Designing a minibinder for a bacterial DNA repair methyltransferase

A tryptophan on one of the target's helices marks this binding site, with a leucine beside it and charged and polar side chains around it. The target is a bacterial methylated-DNA--protein-cysteine methyltransferase, and the binder is an 89-residue helical miniprotein. All structures and binding effects described here come from prediction, not measurement.

Target sequence: MTSFTYIDSPLGRLLLAAEESALTGLWIEGQRYFASTLPENAIRNDKLQIFRDAHCWLDAYFAGGAPGALPALSPRGTAFRKTVWNELLKIPHGTTVTYGELAARLQVVSDRPTSPRAVAGAVAHNPISLLIPCHRVVAANGIGGYAGGTDRKLWLLNLERN

Starting binder: DDDDDDDDLTEEEKERLYELFSNQIKYALKRVKELSEEEKEENREFIEYLKDLKEFHKELRELYKNGELSESSFLKLQEKFKEKRKKKQ

Predicted structure:
């Protein structure tokens, strides 16, 4: 049973989804892969505690401070993609890693070779924007792509470095 | 190799980037104007940051107006202002 809500933000309207008291989605309106894991039978419910916890976290984040503990997260995806997203969660606020550095971390964690293309795909299909910080992964010689657009990526990285 | 296709801002993205900073500053200025003098002292570091952000935004506008705004010029401007803030601390 999936619930959803909307929250206004400096990035535009955000769509949040949750199941069993954990977030399963956060999407920026207009991003690529918007609502890709939201079931068609999801029901709007603005009053869930998980959504209030997420809203508090987002308010602190957008104010430029260091937010407290993450709300509970349960992103849906393949085992490989979940491994990638777990490594993204380890990238500290205000820092970045390259795709190459991320792939190296994944090879150590999984003890198997990783495909750079599969890593980039997992990063791009992150279903919980902002909280799983895929915007902190950059190319070796530039900012790289972002599902929300390069402009939003640049803005997010600037916000985190204030 | 053509892997660098993502480092260019589209014209739509340049406008949106400029607007994102514009809106951030406008919102912050409104909140600062509503503070008492005591509250302004308690928020001195944020008010100083906002002054730096306004300067950043003015230079960003010049890059945008002159057709010079790119991912690389934005990042260079960001580093310039990061270094300025470090010197003030």
């Amino acid at each position: 049973m999936t619930s959803f809500t909307y929250i206004d933000s400096p990035l535009g309207r955000l769509l949040l989804a949750a199941e069993e008291s954990a977030l399963t989605g956060l999407w920026i309106e207009g991003q690529r892969y918007f609502a890709s894991t939201l079931p068609e039978n999801a029901i709007r419910n603005d009053k869930l505690q998980i959504f209030r916890d997420a809203h508090c976290w987002l308010d602190a984040y957008f104010a430029g401070g260091a937010p407290g503990a993450l709300p509970a997260l349960s992103p849906r995806g393949t085992a490989f993609r979940k491994t990638v997203w777990n490594e993204l969660l380890k990238i500290p606020h205000g820092t970045t890693v390259t795709y190459g550095e991320l792939a190296a971390r994944l090879q150590v964690v999984s003890d198997r070779p990783t495909s750079p293309r599969a890593v980039a795909g997992a990063v791009a299909h992150n279903p919980i924007s902002l909280l799983i910080p895929c915007h902190r992964v950059v190319a070796a010689n530039g900012i790289g792509g972002y599902a929300g657009g390069t402009d939003r990526k640049l803005w997010l990285l600037n916000l985190e470095r204030n | 190799d053509d892997d660098d296709d993502d480092d260019d801002l589209t014209e739509e993205e340049k406008e949106r980037l400029y607007e994102l900073f514009s809106n951030q500053i406008k919102y912050a200025l409104k909140r600062v104007k509503e503070l008492s003098e005591e509250e302004k002292e308690e928020n001195r570091e944020f008010i100083e940051y906002l002054k730096d952000l306004k300067e950043f935004h003015k230079e960003l506008r010049e890059l945008y107006k002159n057709g010079e705004l790119s991912e690389s010029s934005f990042l260079k401007l960001q580093e310039k202002f990061k270094e300025k803030r470090k010197k003030k601390q």

That tryptophan is target W155, and the leucine is target L154. Every mutation is in the binder. Each variant is made from, and compared with, the working design, meaning the best one so far.

What is the expected effect of F21A, in the binder's first helix?

Result: It is expected to diminish binding. F21 rests against target W155 and N158, and with alanine the binder can no longer be placed reliably. A methyl group probably leaves bare much of the surface the ring covered.

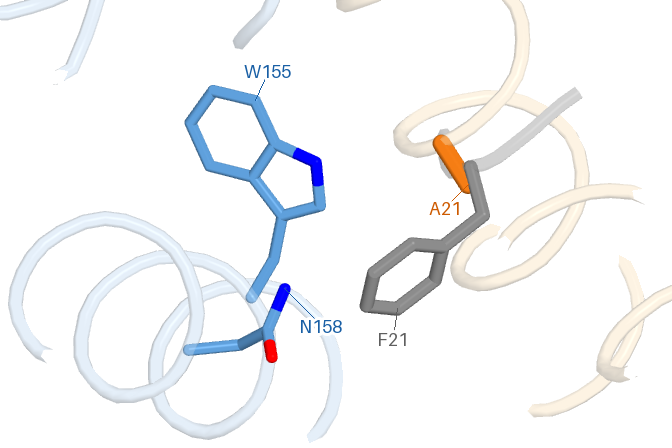
F21A beside target W155 and N158, with the old side chain gray, the new one orange and target residues blue. These views use one predicted model apiece and draw its polar contacts as dashes; some don't hold up in repeat predictions, and the text doesn't count them.

In predicted binding, is R16K, in the first helix, an improvement or a regression?

Result: A regression. R16 lies against target D151 and forms a salt bridge with it, despite the like charge of target R152 nearby. Lysine keeps the charge but gives no dependable model of the complex, suggesting that arginine's reach or its broad hydrogen-bonding tip matters.

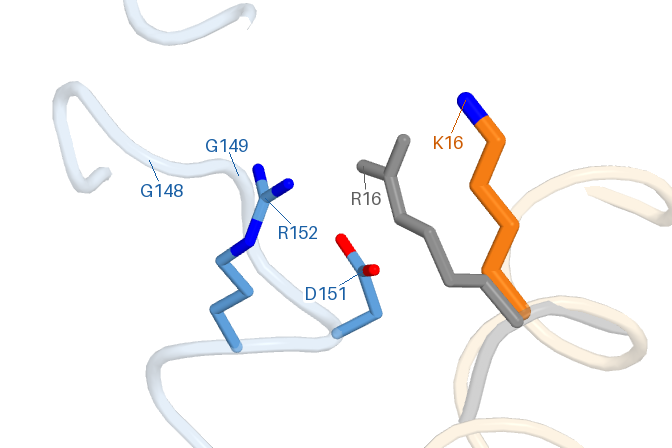
R16K with target G148, G149, D151 and R152.

Does L75P, in the third helix, tend to improve or spoil predicted binding?

Result: It spoils it badly. L75 makes a hydrophobic contact with target L154, whereas the proline variant has no convincing bound position. Proline lacks a backbone NH and may distort the helix as well as removing that contact.

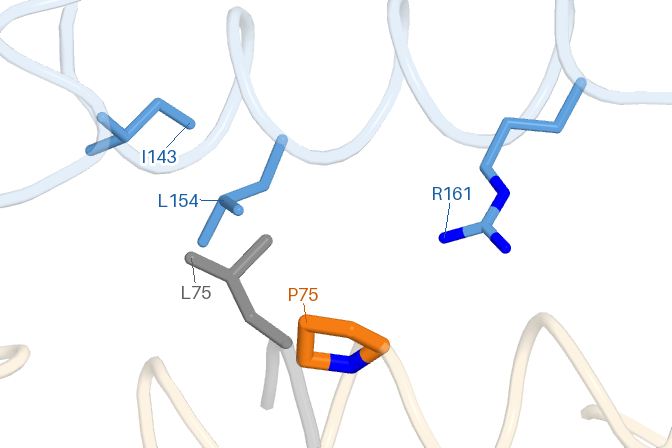
L75P with target I143, L154 and R161.

Up, down or flat: how does E13K/E71L, in the first and third helices, affect modelled binding?

Result: Down. Binder E13 hydrogen bonds to the backbone of target T150 but sits against the like-charged D151. Binder E71 touches target I143 and hydrogen bonds to its backbone, which a leucine side chain cannot do. The variant's placement is uncertain, and neither mutation can be blamed alone.

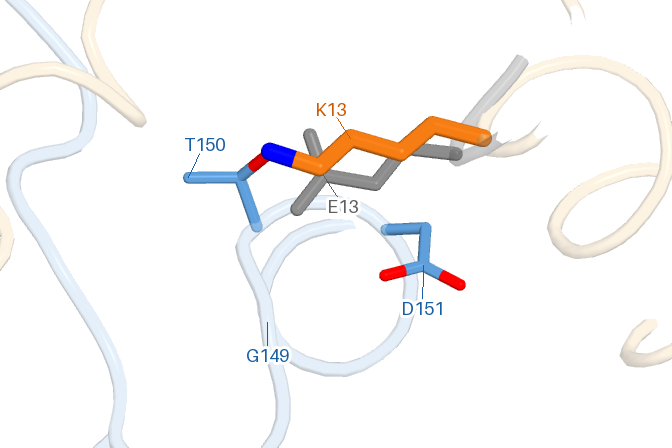
The E13K mutation with target G149, T150 and D151.

What is E71A/E79S, both in the third helix, expected to do to binding?

Result: It is expected to weaken it. Alanine cannot make E71's hydrogen bond to target I143, and serine cannot make E79's salt bridge with target R161. Either loss could explain why no reliable complex emerges.

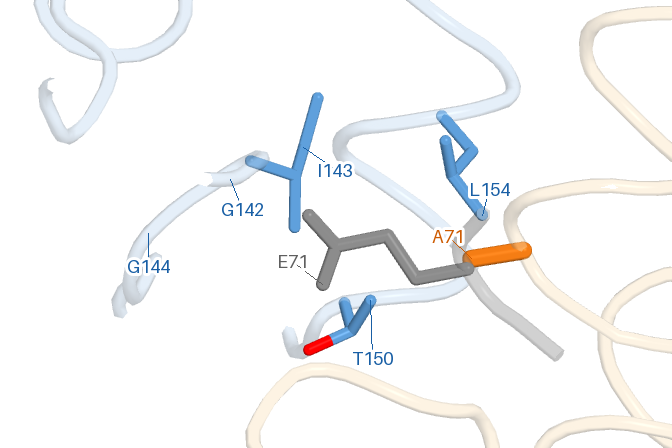
The E71A mutation with target G142, I143, G144, T150 and L154.

Is Q78S, in the third helix, a predicted improvement or a regression?

Result: An improvement. Q78 only grazes target L157, N158 and R161, while S78 hydrogen bonds to N158 and R161. Binder K82 also comes to rest against R161. A small hydroxyl side chain seems to fit this polar spot better than a long amide. Q78S joins the working design.

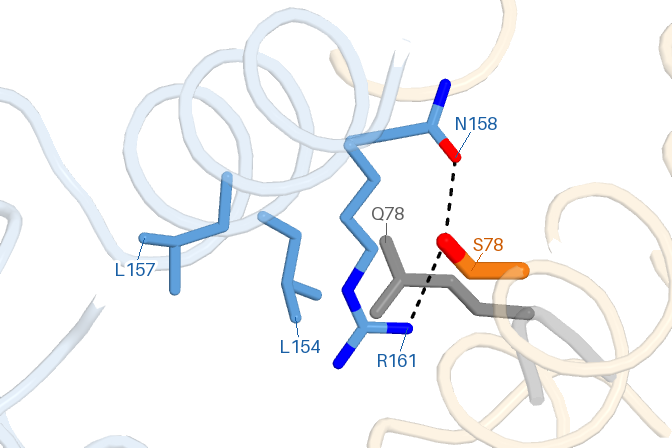
Q78S with target L154, L157, N158 and R161.

Does E13T, in the first helix, help or harm predicted binding?

Result: It helps greatly. E13 holds a negative charge next to target D151, whereas neutral T13 fits against both T150 and D151. Relief of that repulsion is the likely reason. Elsewhere, binder R85 gains contact with target N162, and binder L9 leaves target T150. E13T is carried forward.

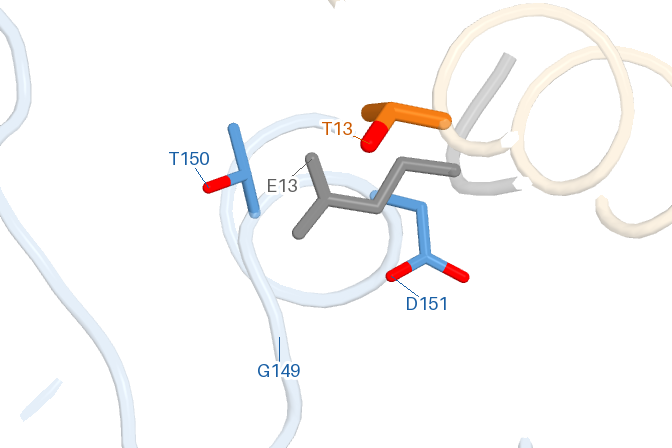
E13T with target G149, T150 and D151.

Up, down or flat: where does L20W/S78N, in the first and third helices, take modelled binding?

Result: Sharply down. L20 nestles among target L11, D151, R152 and W155, and S78 hydrogen bonds to target N158. With both enlarged, the model finds no trustworthy arrangement. Crowding is plausible at either position, but this variant cannot separate them.

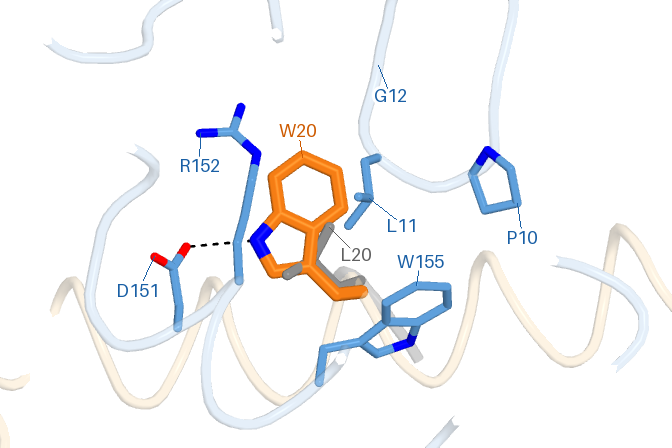
The L20W mutation with target P10, L11, G12, D151, R152 and W155.

What effect should we expect from L60I, in the second helix?

Result: Binding is expected to diminish. Neither side chain makes lasting contact with the target, so the interface does not explain this. Isoleucine branches close to the backbone and may suit the helix or the binder's own packing less well.

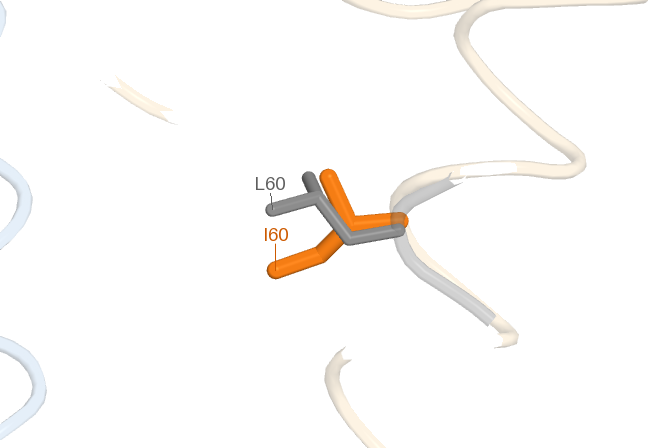
L60I, with no target residue close enough to be drawn.

Now that the working design carries T13 and S78, is F21A a predicted improvement or a regression?

Result: A large regression. F21 still covers target W155 and N158, and alanine again leaves the binder's position unresolved. The gains elsewhere do not appear to make the ring dispensable.

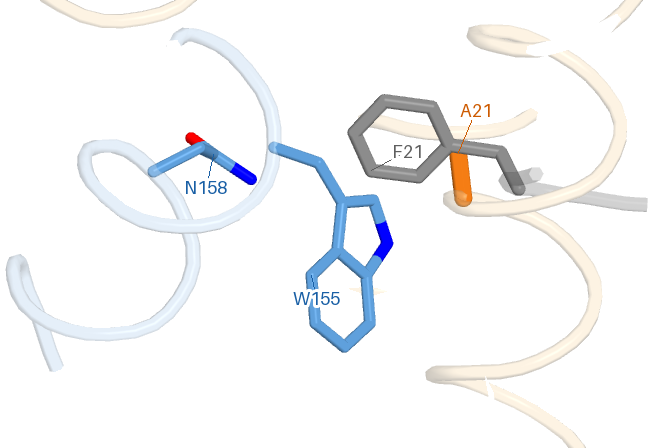
F21A with target W155 and N158.

Does L75F, in the third helix, tend to improve or spoil modelled binding?

Result: It tends to spoil it. L75 touches target I143 and L154. Phenylalanine keeps these and reaches L157 and R161, while binder F81 meets target N162. However, target R161 loses its salt bridge with binder E79 and its contact with binder K82, and N162 loses its hydrogen bond with binder R85. The larger ring may win its extra contact by unsettling its neighbors.

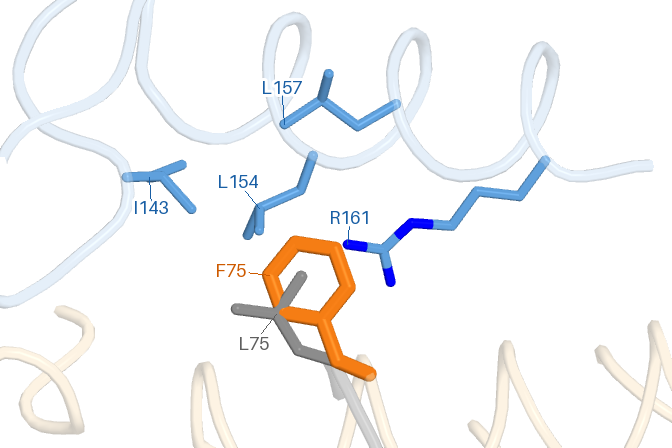
L75F with target I143, L154, L157 and R161.

Up, down or flat: how does T13E/E45N, in the first and second helices, affect predicted binding?

Result: Far down. Threonine's fit against target T150 and D151 gives way to a like charge near D151, although binder L9 regains T150. Position 45 has no stable target contact either way. The earlier E13T result makes position 13 the likelier cause, though this pair does not isolate it.

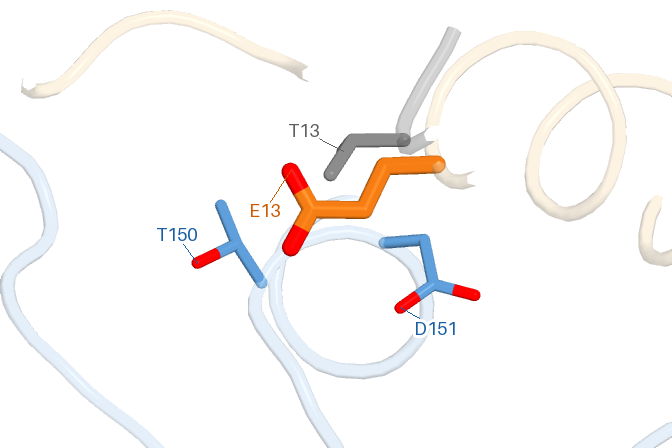
The T13E mutation with target T150 and D151.

What is the expected effect of F21Y/F81H, in the first and third helices?

Result: Binding is expected to stay about the same. Y21 retains the ring contact with target W155 and replaces packing against N158 with a hydrogen bond. F81 only brushes target N158 and R161, and H81 makes no consistent contact. Binder R85 gains a hydrogen bond to the backbone of target R161. Tyrosine looks tolerable, though the two mutations could offset each other. Neither is kept.

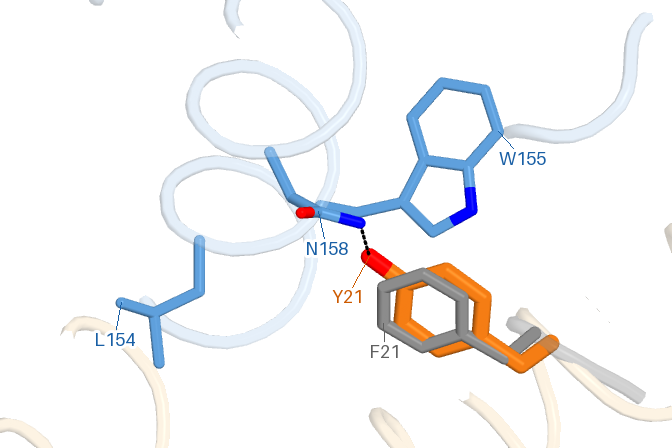
The F21Y mutation with target L154, W155 and N158.

In predicted binding, is Y27F/L53M, in the first and second helices, an improvement or a regression?

Result: An improvement. Y27 has no settled contact with the target, but F27 lies across target D8, S9 and P10. L53 skims target N158, and M53 has no steady partner there. Binder Y49 and S78 gain packing with target G64 and N158, respectively, while binder L17 and L75 lose it with target W155 and I143.

Dropping the hydroxyl may let the ring settle against the proline, but methionine could also contribute through the binder's own packing. Both mutations enter the working design.

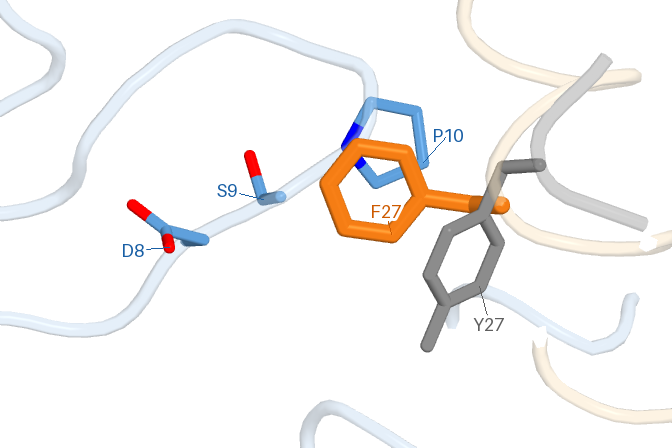
The Y27F mutation with target D8, S9 and P10.

Does D6A, in the binder's acidic N-terminal loop, improve or spoil predicted binding?

Result: It seems to do neither. Both aspartate and alanine lack any sustained target contact, so this charge probably matters little. The working design keeps D6.

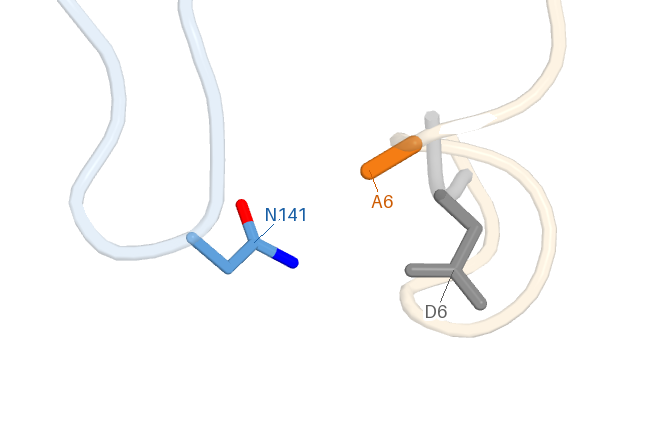
D6A with target N141.

Up, down or flat: what does E79D, in the third helix, do to modelled binding?

Result: Flat. E79 now makes only glancing contact with target R161, while D79 forms a salt bridge with it. The bridge brings no clear benefit, perhaps because water competes for both charges. E79 stays.

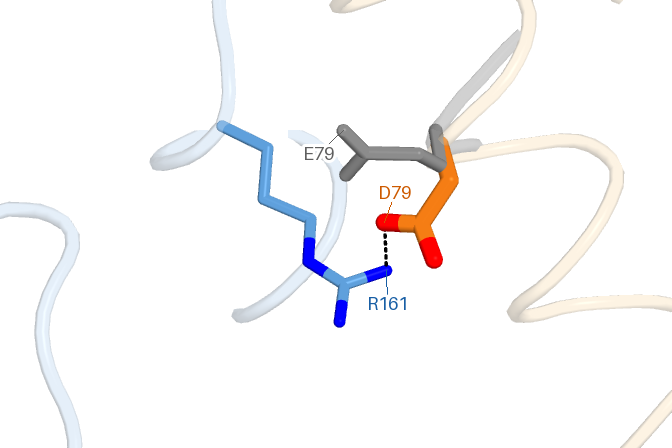
E79D with target R161.

What is the expected effect of T13E on its own?

Result: It is expected to diminish binding greatly. T13 touches target T150 and D151, whereas glutamate loses T150 and presses its charge against D151. Binder R16 ends up near the like-charged target R152. Farther away, binder S78 loses packing with target N158 and its hydrogen bond to R161, and binder R85 loses its bond to target N162. This single mutation supports the inference that an acid here disturbs the wider interface.

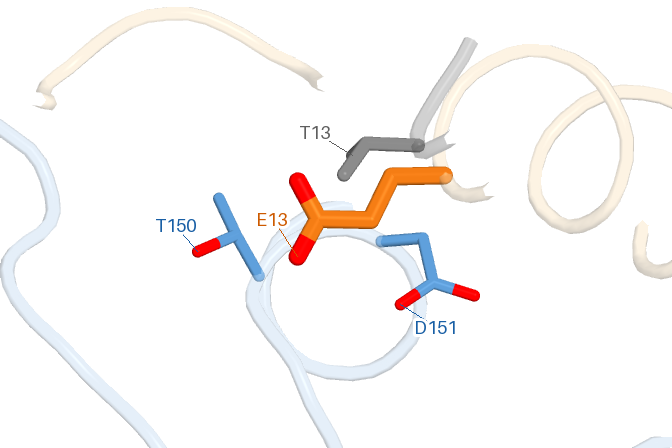
T13E with target T150 and D151.

Is F27H, in the first helix, a predicted improvement or a regression?

Result: A regression. F27 spans target D8, S9 and P10, but histidine reaches only P10. Since tyrosine made no lasting contact here either, the patch appears to prefer a wholly nonpolar ring.

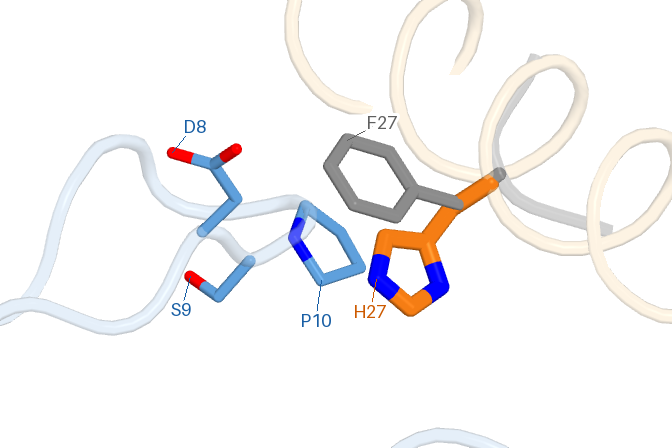
F27H with target D8, S9 and P10.

The best design overall carries E13T/Y27F/L53M/Q78S. It is predicted to bind far better than the starting binder, and its interface is modelled with confidence.

Final binder: DDDDDDDDLTEETKERLYELFSNQIKFALKRVKELSEEEKEENREFIEYLKDMKEFHKELRELYKNGELSESSFLKLSEKFKEKRKKKQ

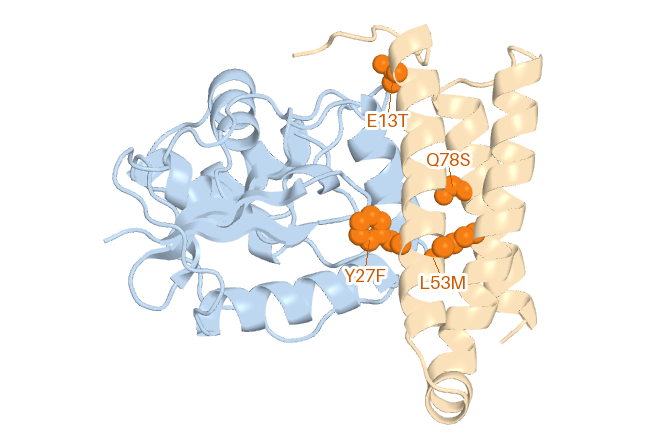
The whole final complex, with the target pale blue, the binder pale orange and side chains that differ from the start as orange spheres.

What does this target want from a binder? The predictions favor a hydrophobic center, with binder L9, L17, F74 and L75 around target L154, and binder L20 and F21 against target W155, to which binder Q24 hydrogen bonds. Position 21 does best with an aromatic ring, and position 75 with leucine. At the edge, phenylalanine at binder position 27 covers target D8 to P10, while binder F46 and Y49 meet target A63.

For the polar surroundings, the predictions favor neutral threonine at binder position 13 and arginine at 16 beside target D151, and a small serine at 78 to hydrogen bond with target N158 and R161. Binder E71 bonds to the backbone of target I143, and binder R85 to target R161 and N162, though neither binder residue is tested alone.

The predictions argue most strongly against glutamate at binder position 13, alanine at 21, proline at 75, and enlarging 20 and 78 together. They also disfavor lysine at 16, histidine at 27, isoleucine at 60 and phenylalanine at 75. Above all, they favor side chains matched in size and charge to the target surface, since extra contact or a new salt bridge need not improve predicted binding.